Nanobody design against a BON domain-containing protein from Alienimonas

The surface under review is a patch of the target where helical side chains lie beside a pair of strands and their neighboring loops, with a hydrophobic center and charged edges. The binder is a 123-residue nanobody, numbered sequentially along its chain. Every structure and effect described here is computed, and none is measured.

Target sequence: MIANRYSLDGETSRPRQDAVRSAVNRLVRDRTGALLSDLRVDVAPEPTDEREFSVVLTGRCGTFYCKQLAGVAAMAAAPGGVVRNRIAVG

Starting binder: QVQLVETGGGLVQAGGSLRLSCAASGSLSRILFMGWFRQAPGKEREFVATILRSGPVTYYADSVKGRFTISRDNGKNMVYLQMHSLKPEDTAIYYCAAIRGLGITKPSDVDYWGQGTQVTVSS

The two are predicted to dock like this:
Amino acid sequence: MIANRYSLDGETSRPRQDAVRSAVNRLVRDRTGALLSDLRVDVAPEPTDEREFSVVLTGRCGTFYCKQLAGVAAMAAAPGGVVRNRIAVG
Amino acid sequence: QVQLVETGGGLVQAGGSLRLSCAASGSLSRILFMGWFRQAPGKEREFVATILRSGPVTYYADSVKGRFTISRDNGKNMVYLQMHSLKPEDTAIYYCAAIRGLGITKPSDVDYWGQGTQVTVSS
């Protein structure tokens, strides 16, 4: 993983954000396949609580079932993250 | 409501090896990272290594990189620290840590601590 190339001494949380983003992206794509298009995953610390982080999903799919699959996959790949599922249905 | 139990500490000569284990139990669904910190006599706890629970990503303090390897077995909720080429400076109480957020290098980032296991490296 790209994050393994970074030193942690004095580092920000950006490499860890990238690692979580990659894990979420992979699992969401695995679970939704061709049902979900234009997937974008954004990971950031929560502005109101530095101990929490958000995972924002955007994209398009044809059913609420597909949107639900994506959300569940994101929660599994990013335990403890606040998943904001903004995938459009229709 | 996470419990962490460390084992595997002991006395070893410089240049030797030890393997620490951490058994995790309880409500692990929000734990993003697991890892190890250590506290030498008279010093603050310091970051040693962490691993992402959902992927193969690991992080190490510069002082242990190349000598220590963190790994996990999610099926058994275990995290391991394999230590090689031990130095007297590695003498410390080693604590298993569970972390919910993205910060991993400060004691204040840790949400749950184990009780610690002593590692003593003699010259």

At the start, binder L32 in CDR1 rests against target V20, F53 and A78. CDR2 covers target A19 and A77, while CDR3 reaches target R16, Q17, P45 and F53 and forms a salt bridge with R51. Each round makes substitutions in the reference, the best design so far, which is initially this starting binder.

Round 1. For R30G/L102V, predicted binding to the target is much lower. In the reference, binder R30 in CDR1 pairs with target E52 and touches G80. Binder L102 in CDR3 lies against target Q17, P45 and F53, and its backbone hydrogen-bonds to R16. The variant has no reliable placement. Glycine cannot form the salt bridge and valine has less reach than leucine, but their effects cannot be separated. The reference stays.

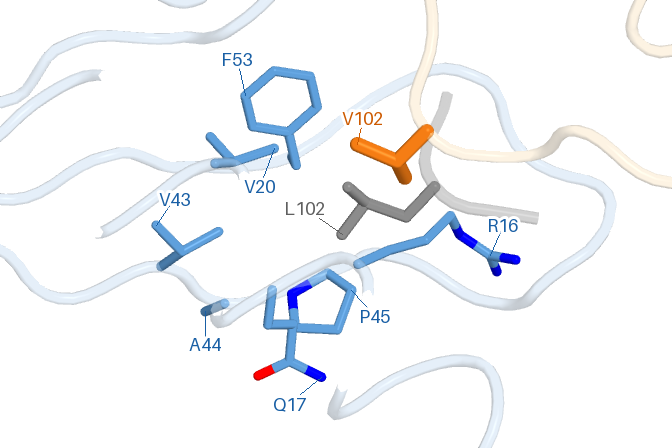
L102V near target R16, Q17, P45 and F53, with the old side chain gray, the new one orange and target residues blue. Only one of the repeated predictions is pictured each time, with dashes for its possible hydrogen bonds; the text goes by what most predictions agree on, which may be fewer bonds.

Round 2. The G55D/Y59F variant is predicted to bind the target better. Both positions are in CDR2. Binder G55 only grazes target R26, whereas D55 forms a salt bridge with it and meets A23. Binder Y59 lies against target L8 and R16, while F59 covers P15, R16 and A19. Binder L52 also gains contact with target V20. An acid near an arginine and a less polar ring on the helix both plausibly help, though neither is tested alone. This variant becomes the reference.

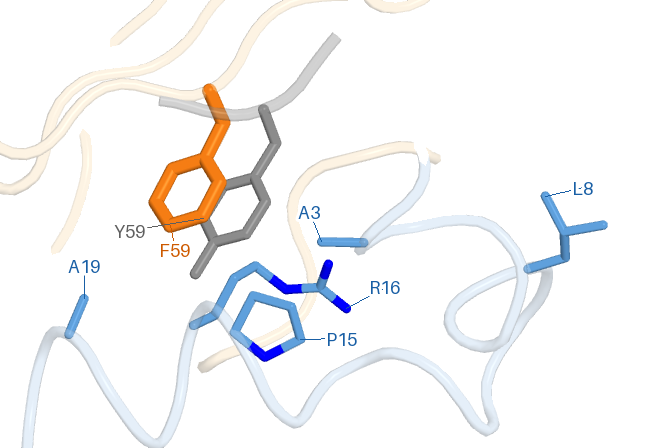
Y59F among target L8, P15, R16 and A19.

Round 3. L102N, compared with the reference, is predicted to reduce affinity for the target sharply. Binder L102 occupies a largely nonpolar site formed by target Q17, V43, P45 and F53, and with asparagine the model finds no dependable binding arrangement. The side chains are similar in size, so the likely problem is a polar amide where leucine's hydrocarbon fits. Leucine is retained.

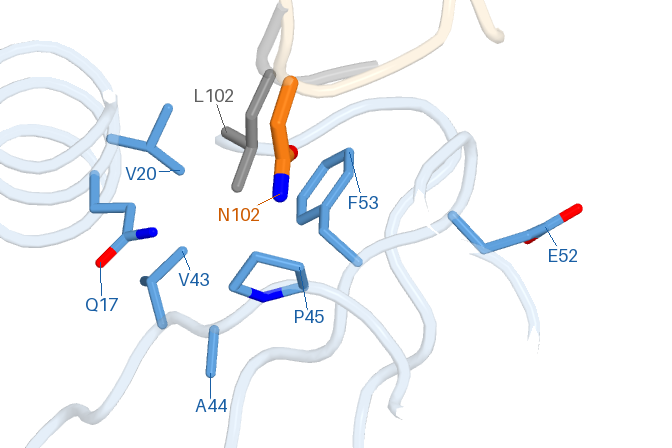
L102N with target Q17, V43, P45 and F53.

Round 4. Once R100P is made, the modelled interaction with the target is strengthened. Binder R100 in CDR3 only brushes target E52, F53 and P79, and proline is similarly peripheral, near R51, F53 and P79. Binder L102, however, now also presses against target R16. Proline may hold the loop in a shape that seats L102, and it removes a positive charge that lay near target R51 in the starting design. R100P joins the reference.

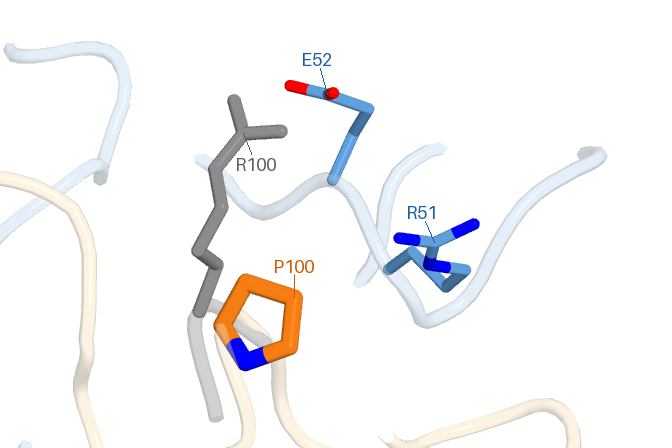
R100P beside target R51 and E52.

Round 5. The L102S/G103Y variant is predicted to engage the target far less strongly than the reference does. Binder L102 contacts target R16, Q17, P45 and F53, with backbone hydrogen bonds to R16 and E50, while its neighbor G103 just skims R16 and E50. The variant cannot be placed with confidence. Serine gives up most of leucine's nonpolar surface, and tyrosine may crowd a turn that needs glycine, so either could be responsible. Neither is kept.

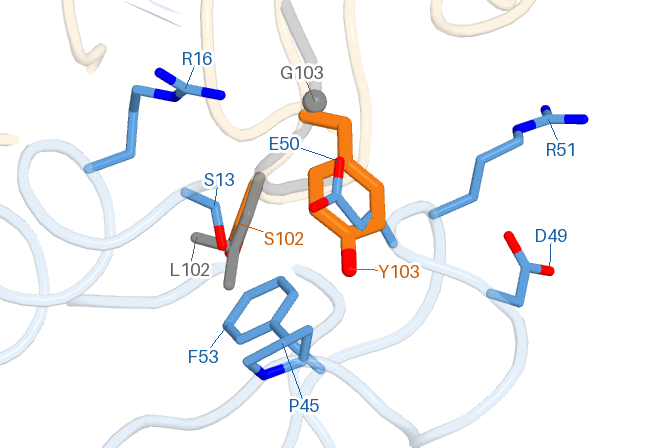
L102S/G103Y near target R16, P45, E50 and F53.

Round 6. On this prediction, F59W/P100Q would make binding much weaker. Binder F59 touches target L8, P15 and R16, whereas tryptophan meets Y6, R16 and A19. Binder Q100 stays at the margin, near target R51 and F53, and L102 loses the packing against target R16 that arrived with proline. This fits a role for proline in shaping CDR3, although the larger ring at 59 may also be at fault. The reference is unchanged.

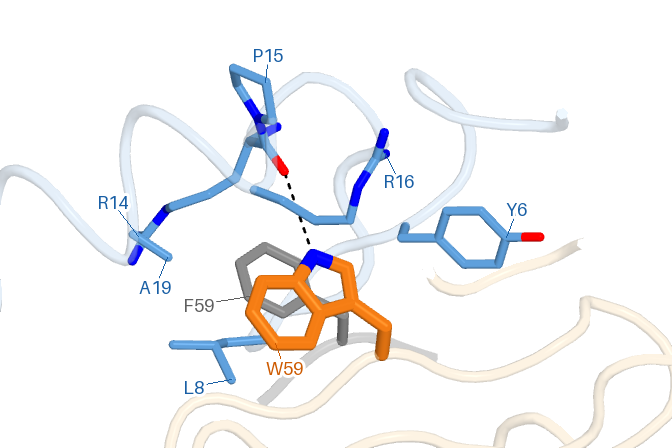
F59W among target Y6, L8, P15, R16 and A19.

Round 7. For L102Y, computed binding to the target is far lower. The binder adopts a different pose, in which Y102 lies against target G71, M75, V83 and N85, away from leucine's site among R16, Q17, P45 and F53. Tyrosine is probably too bulky or too polar at its tip for the original site, and its new contacts are no evidence of a useful alternative. L102 remains.

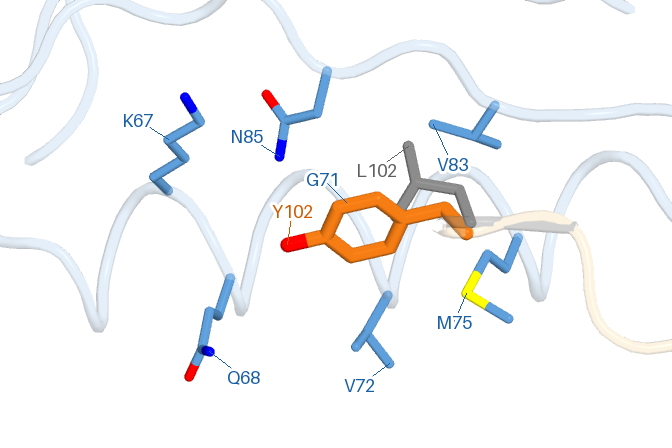
L102Y with target G71, M75, V83 and N85.

Round 8. The L32R variant is expected to bind the target much worse. Binder L32 nestles among target V20, F53 and A78, all nonpolar, and the arginine variant yields no trustworthy complex. Pushing a long, charged side chain into this patch probably costs both the close fit and the charge's hydration. The reference keeps L32.

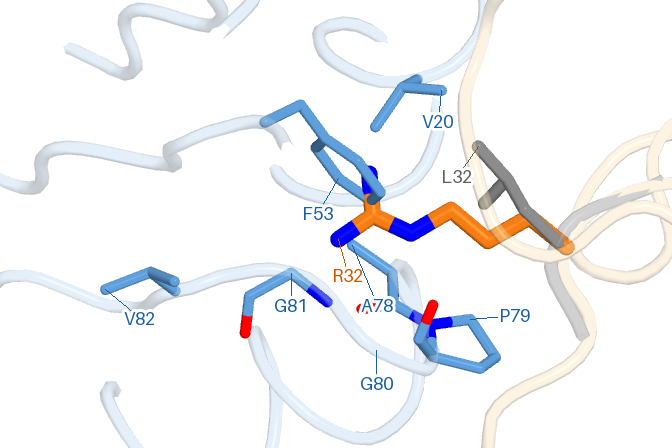
L32R beside target V20, F53 and A78.

Round 9. T105S, compared with the reference, is predicted to enhance affinity for the target. Binder T105 in CDR3 touches target L8, whereas serine, one methyl group smaller, makes no consistent contact with the target. The contacts do not explain the gain. T105S is carried forward alongside G55D/Y59F/R100P.

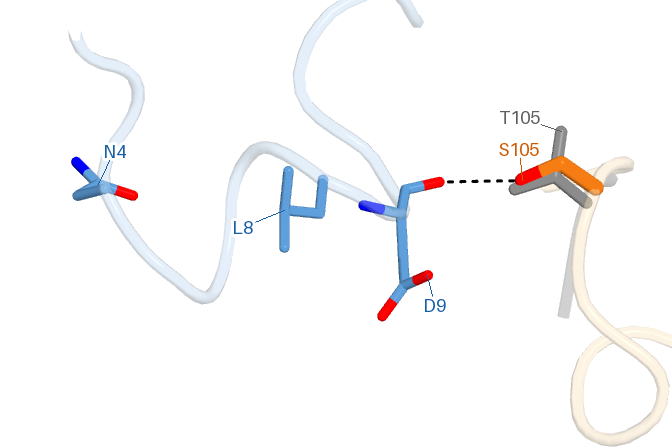
T105S near target N4, L8 and D9.

Round 10. Once I104L/V110I is made, the predicted interaction with the target is severely undermined. In CDR3, binder I104 leans on target R16 and V110 lightly touches R51. Although both substitutions are conservative, the model no longer settles on a pose. Altered branching at 104 or added bulk at 110 could disturb the loop, but the pair does not reveal which. Both are dropped.

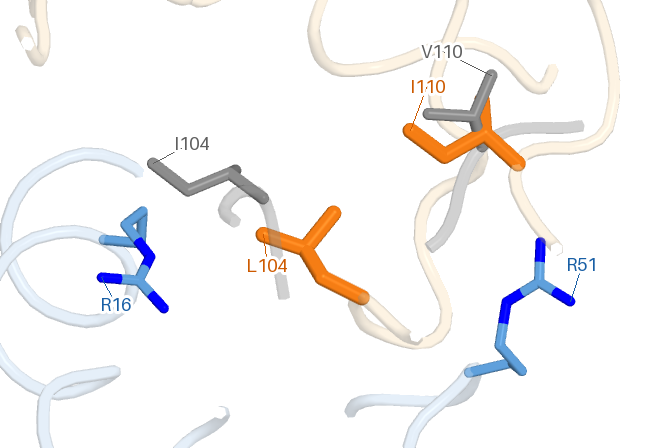
I104L/V110I with target R16 and R51.

Round 11. The L32S/S108F variant is modelled as engaging the target far less strongly than the reference does. Binder L32 fills the patch at target V20, F53 and A78, while S108 in CDR3 sits at the fringe near R51. No credible placement emerges for the variant. Serine would leave the patch poorly covered, consistent with the need for nonpolar contact inferred in round 8, though the added phenylalanine may contribute. The reference stands.

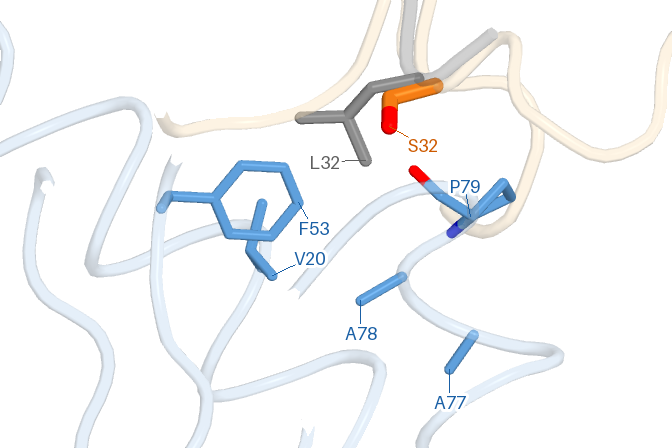
L32S near target V20, F53 and A78.

Round 12. On this prediction, F59L/K106Y would make binding far weaker. Binder F59 covers target P15 and R16, and K106 in CDR3 lies against target D9 and forms a salt bridge with it. The variant's position on the target is uncertain. Leucine lacks the flat ring and tyrosine lacks the positive charge, so either loss could matter. F59 and K106 stay.

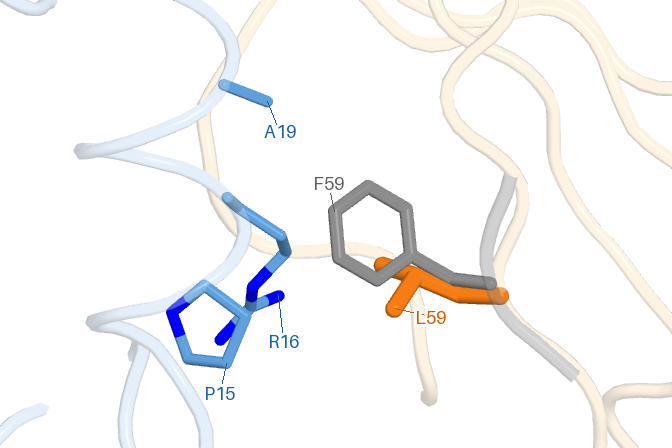
F59L beside target P15, R16 and A19.

Round 13. For V110P, predicted binding to the target is much lower. Binder V110 has only glancing contact with target R51, yet proline leaves the complex without a well-defined pose. So little contact cannot explain the loss. Proline may distort the base of CDR3, next to binder D111, which pairs with target R51. Valine is retained.

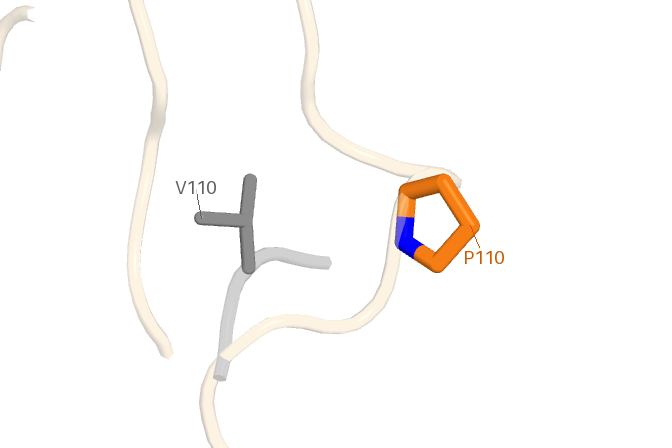
Close-up of V110P, with no target residue near enough to be drawn.

Round 14. The P100G/S105T variant is predicted to bind the target far worse. Binder G100 skirts target R51, F53 and P79 as proline does, and the restored T105 grazes target R5 and Y6. The pose shifts, binder R30 regains its contacts with target E52 and G80, and binder D109 moves away from the like charge of target E50. These apparently favorable changes do not compensate. Glycine may loosen the loop, but the variant also undoes round 9, so the cause is not isolated. The reference holds.

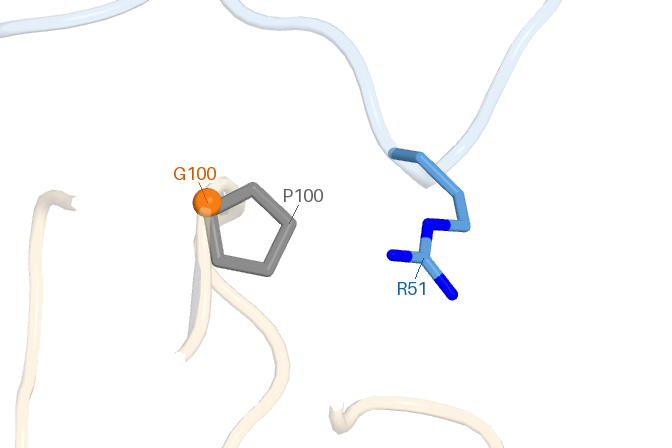
P100G beside target R51.

Round 15. R53I/I104E, compared with the reference, is predicted to reduce affinity for the target greatly. Binder R53 in CDR2 has only marginal contact with target P79, and isoleucine has no lasting contact. Binder I104 rests on target R16, but glutamate forms no salt bridge there and merely brushes S13 and E50. Binder L102 gains target V20 and V43 while losing both its packing and its backbone hydrogen bond with R16, although binder S105 now hydrogen-bonds to that arginine. The disrupted grip on R16 is a plausible cause, with the two substitutions unresolved. Neither is adopted.

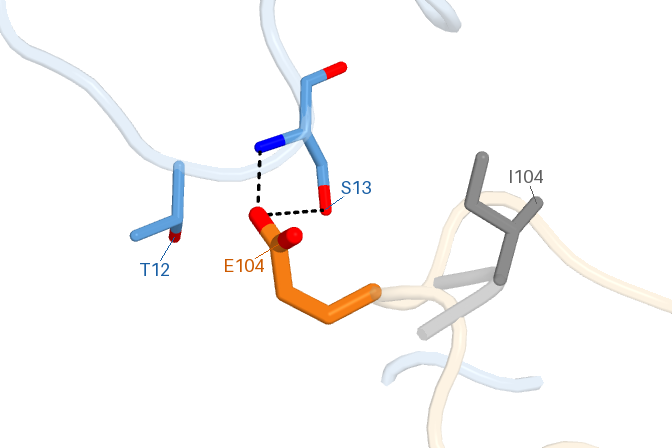
I104E near target T12 and S13.

Round 16. Once L102Y is made, this time in the reference carrying S105, the computed interaction with the target is again badly undermined. Leucine's site among target R16, Q17, P45 and F53 is the same, and the tyrosine variant now has no convincing placement at all. The repeat supports the inference that this site selects for size and shape as well as nonpolar character. The reference keeps leucine.

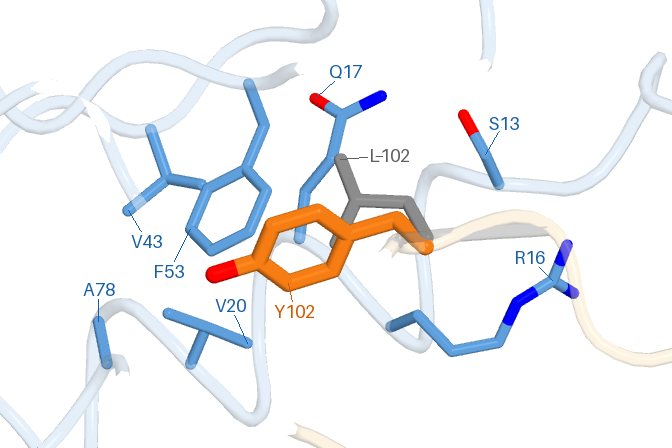
L102Y with target R16, Q17, V20 and F53.

The best design overall is the round 9 variant, carrying G55D/Y59F/R100P/T105S. It is predicted to bind far better than the starting binder, and its modelled interface is confident.

Final binder: QVQLVETGGGLVQAGGSLRLSCAASGSLSRILFMGWFRQAPGKEREFVATILRSDPVTFYADSVKGRFTISRDNGKNMVYLQMHSLKPEDTAIYYCAAIPGLGISKPSDVDYWGQGTQVTVSS

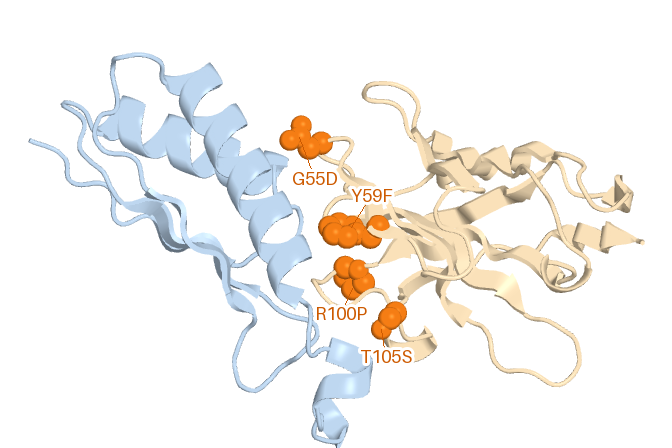
The whole final complex, with the target pale blue, the binder pale orange and side chains that differ from the start as orange spheres.

The predictions favor a binder that covers target F53 with medium-sized aliphatic side chains: L32 toward target V20 and A78, and L102 toward target Q17 and P45. Target R16 is the other focus, enclosed by binder F33, F59, L102 and I104 and hydrogen-bonded to the L102 backbone. In CDR2, binder L52 and V57 supply nonpolar cover for target A19, and S54 hydrogen-bonds to the backbone of target A77.

At the edges, the favored design pairs binder K106 with target D9 and binder D111 with target R51, though neither bridge is tested alone. Binder D55 and F59 are supported only as a pair, and in the final model D55 touches target A23 without the earlier salt bridge to R26. Within CDR3, the predictions favor proline at 100 and serine at 105, despite their having little or no direct contact.

The clearest things to avoid are arginine at binder position 32, asparagine or tyrosine at 102, and proline at 110, each predicted to be very costly on its own. Substitutions at 103 and 104 also warrant caution, although they fare poorly only in combinations that leave their individual effects unknown.